Scientist: The starting design is a 76-residue minibinder against D,D-heptose 1,7-bisphosphate phosphatase from Campylobacterales.

The target is: MRRALFLDRDGVINLDTGYIGHIDEVVFVEGIFEMVRRFREAGYLIIIVTNQSGIARGLFTLEDFETLMAWMRQTFEAHHATIDAVYMCPHHPDITGPCSCRKPAPGMLIDAQKAWDIDMSQSIMVGDSPRDIEAAQKAGVGHQFLLHPSATSTLANGGIIRQLHDLQVPHA

The binder is: MKDPENMTEEEKLEILAEKVPELAKDGTISAILELSDAFANLFPGKTEKQGERILRRHVPDYRAGFFAGIEELLSR

The two are predicted to dock like this:
Amino acid sequence: MRRALFLDRDGVINLDTGYIGHIDEVVFVEGIFEMVRRFREAGYLIIIVTNQSGIARGLFTLEDFETLMAWMRQTFEAHHATIDAVYMCPHHPDITGPCSCRKPAPGMLIDAQKAWDIDMSQSIMVGDSPRDIEAAQKAGVGHQFLLHPSATSTLANGGIIRQLHDLQVPHA
Amino acid sequence: MKDPENMTEEEKLEILAEKVPELAKDGTISAILELSDAFANLFPGKTEKQGERILRRHVPDYRAGFFAGIEELLSR
Repeated sequence: MRRALFLDRDGVINLDTGYIGHIDEVVFVEGIFEMVRRFREAGYLIIIVTNQSGIARGLFTLEDFETLMAWMRQTFEAHHATIDAVYMCPHHPDITGPCSCRKPAPGMLIDAQKAWDIDMSQSIMVGDSPRDIEAAQKAGVGHQFLLHPSATSTLANGGIIRQLHDLQVPHA
Repeated sequence: MKDPENMTEEEKLEILAEKVPELAKDGTISAILELSDAFANLFPGKTEKQGERILRRHVPDYRAGFFAGIEELLSR
């Protein structure tokens, strides 16, 4: 079984300016390539799990999202920070009805677990919303971190980080 | 109650302000998500996550409840 680093996209990989569906809207979070590279070098799979209700709302298309993510993966590849998989939820409960994939539901994480034979208890989630943490816990992900640049303190167990370089690769 | 498109910004903020002290002091993740969903419904150009950020920045009781709820969630 492999360990995975699960990443939210908006607010973790790129700045969250709302409903980002096009390449020209992307501004990368400082340190994202270096952090991903450190985890890749330690043997983690790098997996994106993202809610994209902008598709349900008609603000951009699935093709727009796929074009953006192809570009993003190519950019990460060029930084030696290869992304192994992308999981997305295009739904919104008030528009497309109930689904099992929209965080805080764990469906995207469970799908990744099955597809990649992931040891979830040894895996990590990094998100910027309680939705990310709850989805990870429901999926049995062993460690969760909230990225909050304006946090005044960390929790006793280090579950809140202010910047990506604060996240350390666990020692074996 | 009016549809959000027929409300002023002040009316929208008043609805949220009435919910915030009660729900933010609860400190549960459900209360935090309920407020962010209410924000997004009142401000349809904003995401639920943008609402979380705006409420944390401008509403001290929400900010306090948010971090209490996160602490509880991460302590499970």

How does it sit?

Colleague: The structures and binding effects here are all computed, so experiments might show something different. The binder's third helix sets Glu48, Lys49 and Glu52 against charged target residues. Its second helix meets target Pro130 and Arg131, and its fourth covers a largely nonpolar patch including target Ile133, Leu146 and Ile160.

Scientist: Call the best design so far the template. Binder Ile70 rests against target Pro130, Leu146 and Ile160. Does Ile70 to Leu leave binding better or worse?

Colleague: Neither; predicted binding is about equal, so the template stays. Leucine keeps only Leu146 of those partners, while binder Leu33 and Lys49 gain packing against target Pro104 and Asp128, respectively, which may compensate.

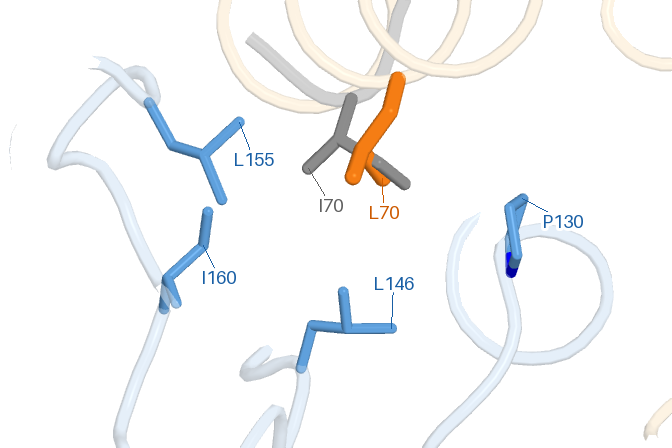
Ile70 to Leu, with the old side chain gray, the new one orange, and target Pro130, Leu146, Leu155 and Ile160 blue. Here and below, any dashes link polar atoms that lie close in one sampled model; the text goes by what most predictions agree on, which may be fewer bonds.

Scientist: Binder Arg56 hydrogen-bonds to target His148. Is the Arg56 to Ile mutant worse at binding than the template?

Colleague: Yes, it is predicted to be far worse, with no reliable placement on the target. Isoleucine's side chain cannot hydrogen-bond, which may explain the loss.

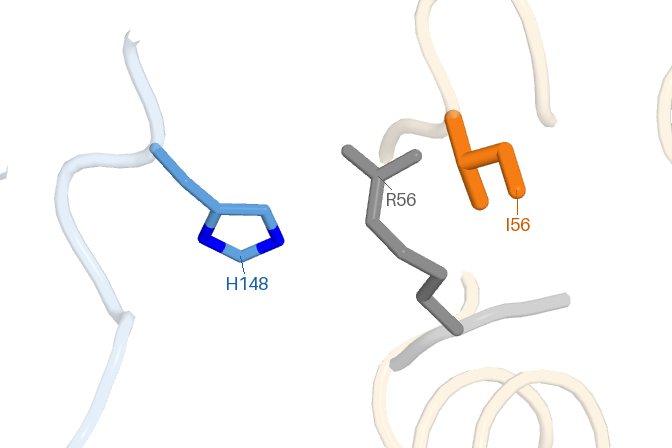
Arg56 to Ile, laid onto the template's pose beside target His148.

Scientist: Binder Asp26, in the first helix, has no lasting target contact. Is Asp26 to Asn favorable?

Colleague: It is neutral in the predictions and is not kept. Asparagine makes no steady contact either, so the charge probably matters little. Binder Ser36 loses its hydrogen bond to target Arg131 without evident cost.

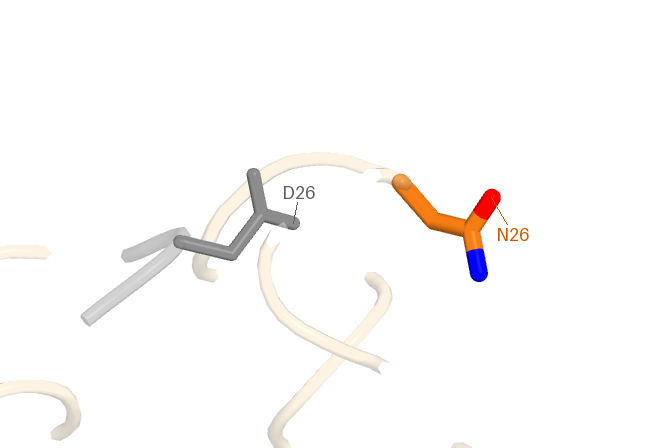
Asp26 to Asn, with the old binder laid onto the new pose and no target residue close enough to draw.

Scientist: Binder Glu48 forms salt bridges with target Arg57 and Arg102 and a hydrogen bond with His92. Would Glu48 to Val make a stronger or weaker candidate?

Colleague: A far weaker one, by prediction, and no clear bound arrangement emerges. Short, nonpolar valine presumably leaves those arginines without their negative partner.

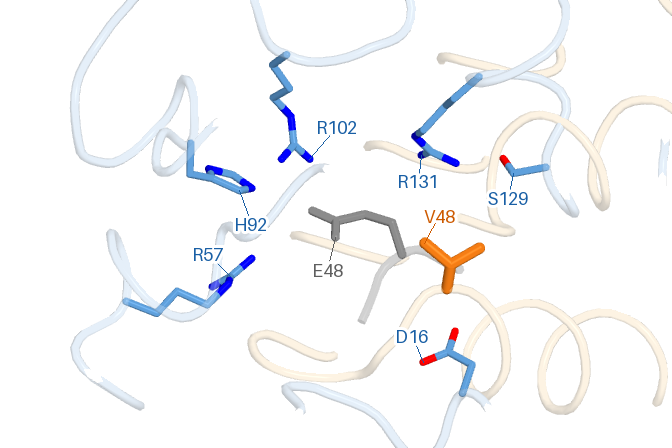
Glu48 to Val, overlaid on the template's pose near target Arg57, His92 and Arg102.

Scientist: Back to binder Ile70, against target Pro130, Leu146 and Ile160. Would Ile70 to Lys disrupt binding?

Colleague: Yes, predicted binding is severely disrupted, and the binder's position becomes uncertain. This patch accepts leucine, so the likely problem is burying a charge among nonpolar side chains.

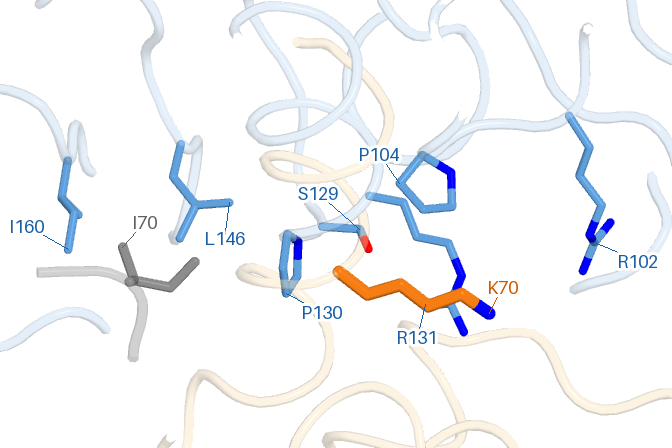
Ile70 to Lys, laid onto the template's pose, with target residues including Pro130, Leu146 and Ile160.

Scientist: Binder Glu52 hydrogen-bonds to target Ser129 and pairs with Arg131. Suppose Glu52 to Asn were present. Would this be a poorer binder?

Colleague: Yes, it is expected to be much poorer, with no dependable fit. Asparagine is shorter and uncharged, so it cannot form the salt bridge and may not reach the serine.

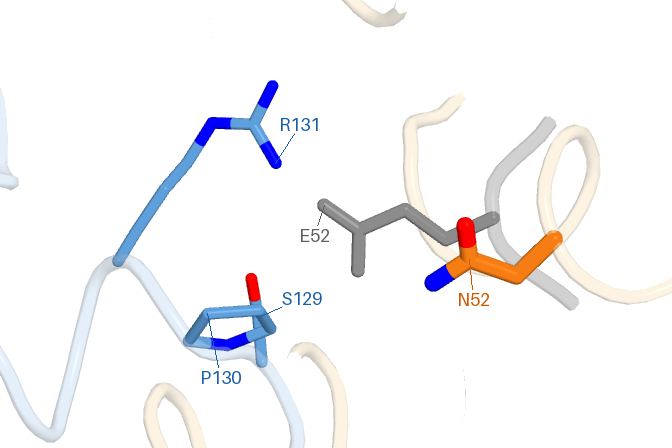
Glu52 to Asn, overlaid on the template's pose beside target Ser129, Pro130 and Arg131.

Scientist: Binder Leu74 nestles against target Ile133, Gln144 and Gly159. Tell me whether Leu74 to Trp leaves binding better or worse.

Colleague: Far worse, as modelled. The mutant cannot be placed with confidence, perhaps because tryptophan's rings are too bulky for the space leucine fills.

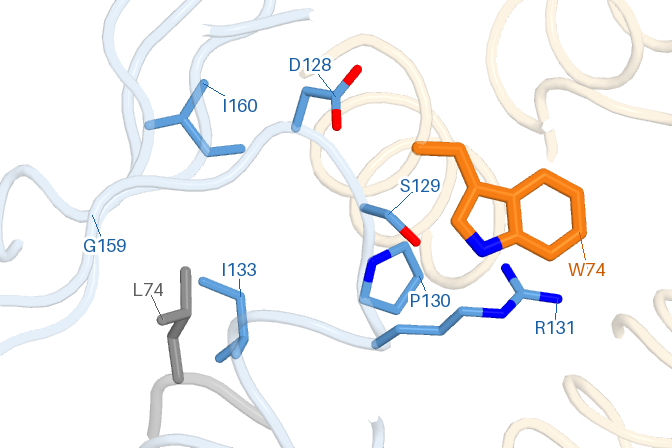
Leu74 to Trp, laid onto the template's pose, with target residues including Ile133, Gly159 and Ile160.

Scientist: Binder Ser75, in the fourth helix, has no stable target contact. Is the Ser75 to Asn mutant worse than the template?

Colleague: No, it is predicted to bind better, and it becomes the template. Asn75 hydrogen-bonds to target Asn157, probably because its amide reaches farther than serine's hydroxyl.

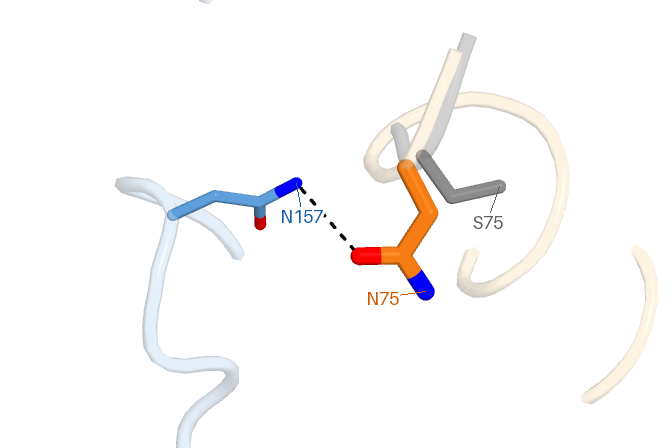
Ser75 to Asn, with target Asn157.

Scientist: In the same helix, binder Phe66 lies against target Pro130. Could you say whether Phe66 to Tyr is favorable?

Colleague: Yes, the predictions favor it, and it joins Asn75 in the template. Tyrosine keeps the proline contact. Binder Leu74 gains contact with target Asn157, while binder Arg53 loses a hydrogen bond to the backbone of target Asp16. These contacts do not clearly explain the gain.

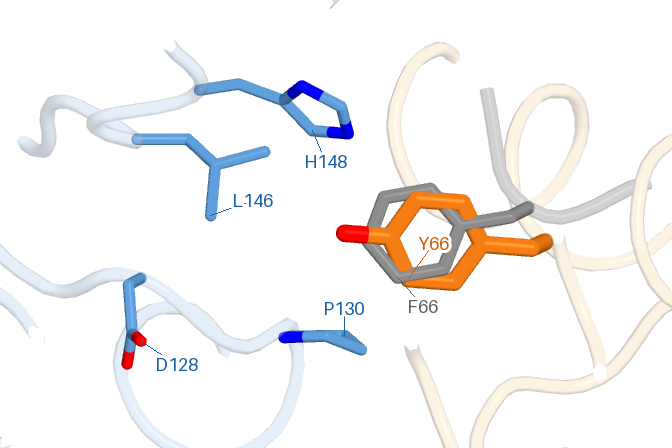
Phe66 to Tyr, with target Asp128, Pro130, Leu146 and His148.

Scientist: Binder Thr47, in a loop, touches target Gly18 and Tyr19. Would Thr47 to Ser make a stronger or weaker candidate?

Colleague: Weaker, the predictions suggest. Serine keeps Tyr19 but loses Gly18, and binder Leu74 trades target Asn157 for Leu155. Threonine's methyl group probably helps it fit against the target loop.

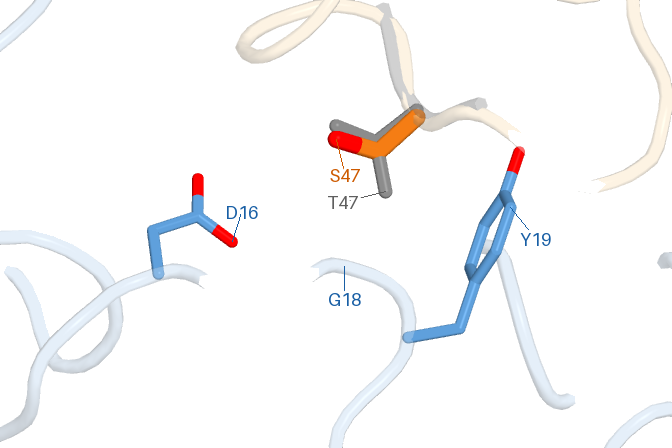
Thr47 to Ser, with target Asp16, Gly18 and Tyr19.

Scientist: Binder Lys49 forms salt bridges with target Asp8 and Asp128, hydrogen-bonds to the Asp10 backbone and touches Ser129. Would Lys49 to Ser disrupt binding?

Colleague: Yes, computed binding weakens. Serine only grazes target Asp16 and Ser129, although binder Arg53 regains its bond to the Asp16 backbone. This acidic pocket seems to need a long, positive side chain.

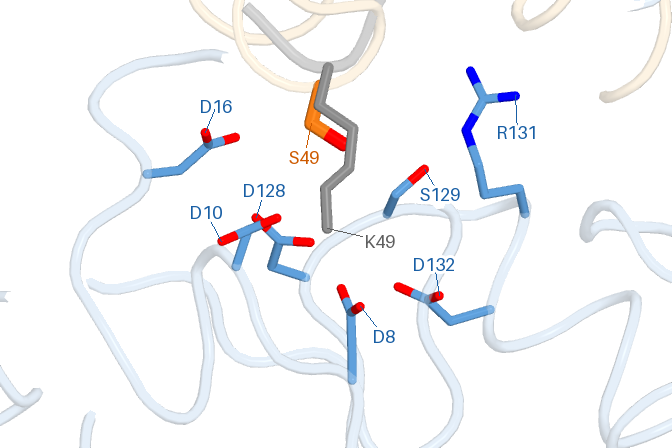
Lys49 to Ser, with target residues including Asp8, Asp10, Asp16, Asp128 and Ser129.

Scientist: In the current template, binder Arg56 both hydrogen-bonds to target His148 and leans on it. Suppose Arg56 to Gln were present. Would binding be poorer?

Colleague: No, it is predicted to be better, and Gln56 enters the template. Glutamine keeps the hydrogen bond. Binder Arg63 gains one to the backbone of target Ser150, and binder Tyr66 adds packing with target Leu146 and His148, while binder Leu74 loses target Asn157. Taken with the isoleucine mutant, this suggests that position 56 needs hydrogen bonding more than charge.

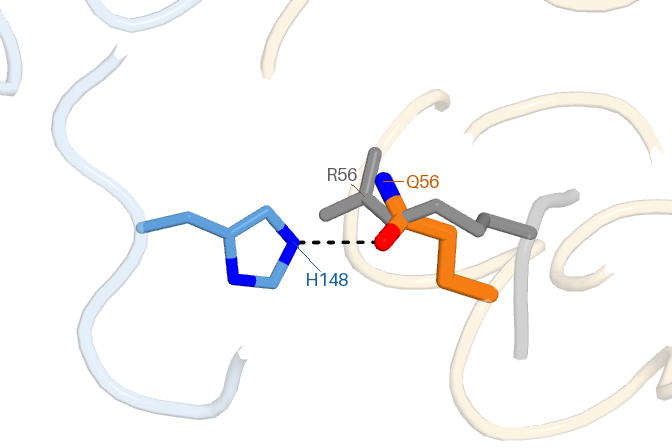
Arg56 to Gln, with target His148.

Scientist: Binder Phe67 sits against target His148, Ala151 and Ile160. Does Phe67 to Lys leave binding better or worse?

Colleague: Worse, as predicted. Lysine finds no steady partner, and binder Arg63, Tyr66 and Leu74 lose target Ser150, Leu146 and Ile133, respectively. Some new packing appears elsewhere, but the aromatic ring likely helps seat the fourth helix.

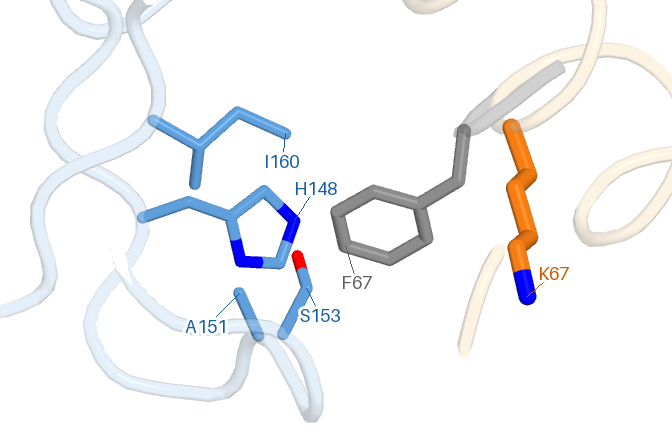
Phe67 to Lys, with target His148, Ala151, Ser153 and Ile160.

Scientist: Binder Lys46, in the loop, hydrogen-bonds through its backbone to target Tyr19. Is the Lys46 to Arg mutant worse?

Colleague: No, computed binding is equivalent, and Lys46 stays. Arginine only brushes Tyr19, and binder Tyr66 loses target Leu146. The choice between these long, positive side chains seems to matter little.

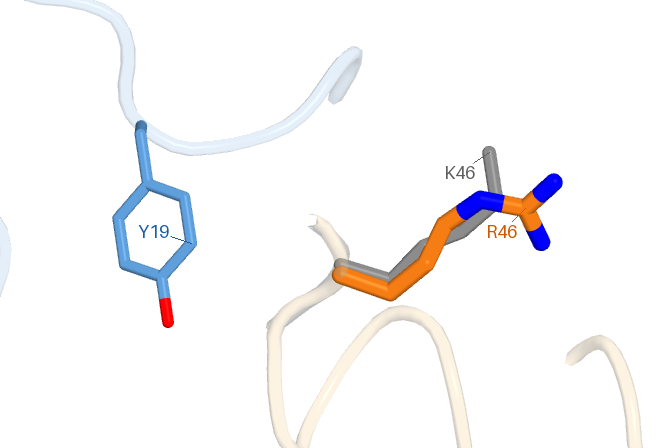
Lys46 to Arg, with target Tyr19.

Scientist: Binder Leu33, in the second helix, lies along target Arg131. Is Leu33 to Thr a favorable mutation?

Colleague: No, it is predicted to be unfavorable. Threonine hardly reaches Arg131, and binder Ser36 and Asp37 lose their bonds to it. Binder Glu48 also loses its salt bridge with target Arg57, though binder Lys49 gains one with target Asp16. Leucine may hold Arg131 in place for its polar partners.

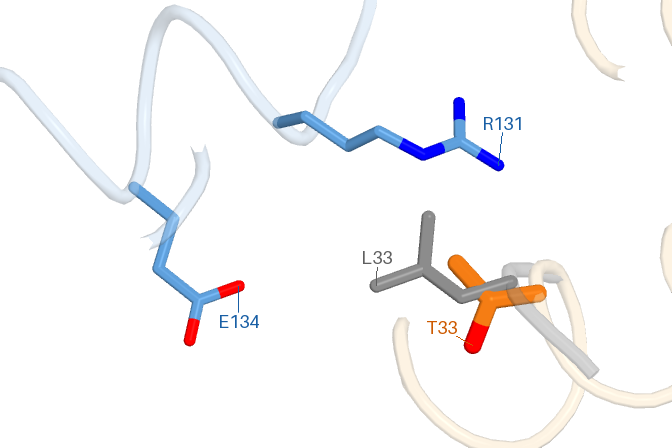
Leu33 to Thr, with target Arg131 and Glu134.

Scientist: Binder Arg63 hydrogen-bonds to the backbone of target Ser150. Would Arg63 to Glu make a stronger or weaker candidate?

Colleague: Neither; it is modelled as about equivalent, so the template stands. Glutamate has no lasting target contact, and binder Tyr66 loses target His148. The Ser150 bond appears dispensable.

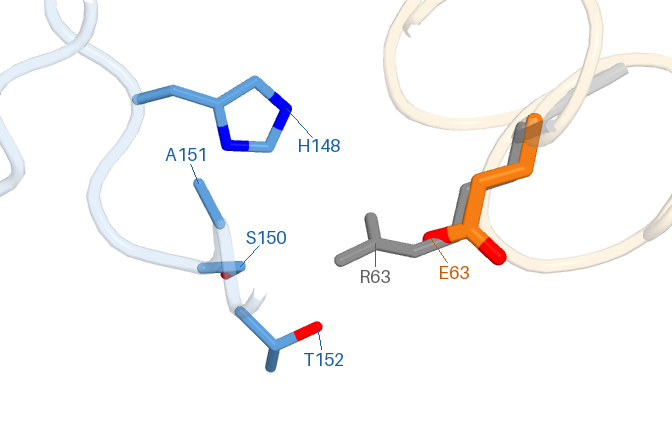
Arg63 to Glu, with target His148, Ser150, Ala151 and Thr152.

Scientist: Which design is best overall?

Colleague: The one combining Ser75 to Asn, Phe66 to Tyr and Arg56 to Gln. It is predicted to bind far better than the start, with a confidently modelled interface.

Its sequence is: MKDPENMTEEEKLEILAEKVPELAKDGTISAILELSDAFANLFPGKTEKQGERILQRHVPDYRAGYFAGIEELLNR

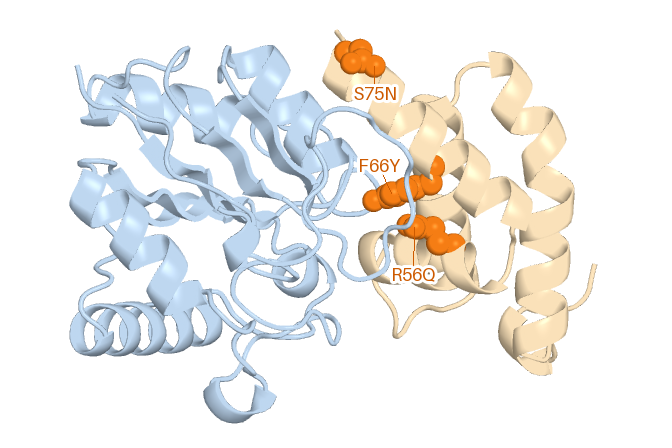
The whole final complex, with the target pale blue, the binder pale orange and the side chains that differ from the start as orange spheres.

Scientist: What does this target want from a binder?

Colleague: The predictions favor matched charges on the binder's third helix: Glu48 for target Arg57 and Arg102, Lys49 for target Asp8 and Asp128, and Glu52 for target Arg131. Binder Leu33 and Thr47 supply packing nearby.

On the binder's fourth helix, they favor aromatic Tyr66 and Phe67, isoleucine or leucine at 70, and leucine at 74. Neutral amides at binder positions 56 and 75 provide hydrogen bonds to target His148 and Asn157, while binder positions 26, 46 and 63 tolerate the mutations tried.

They argue against short, uncharged replacements at binder positions 48, 49 and 52, smaller side chains at 33 and 47, a nonpolar one at 56, lysine at 67 or 70, and tryptophan's bulk at 74.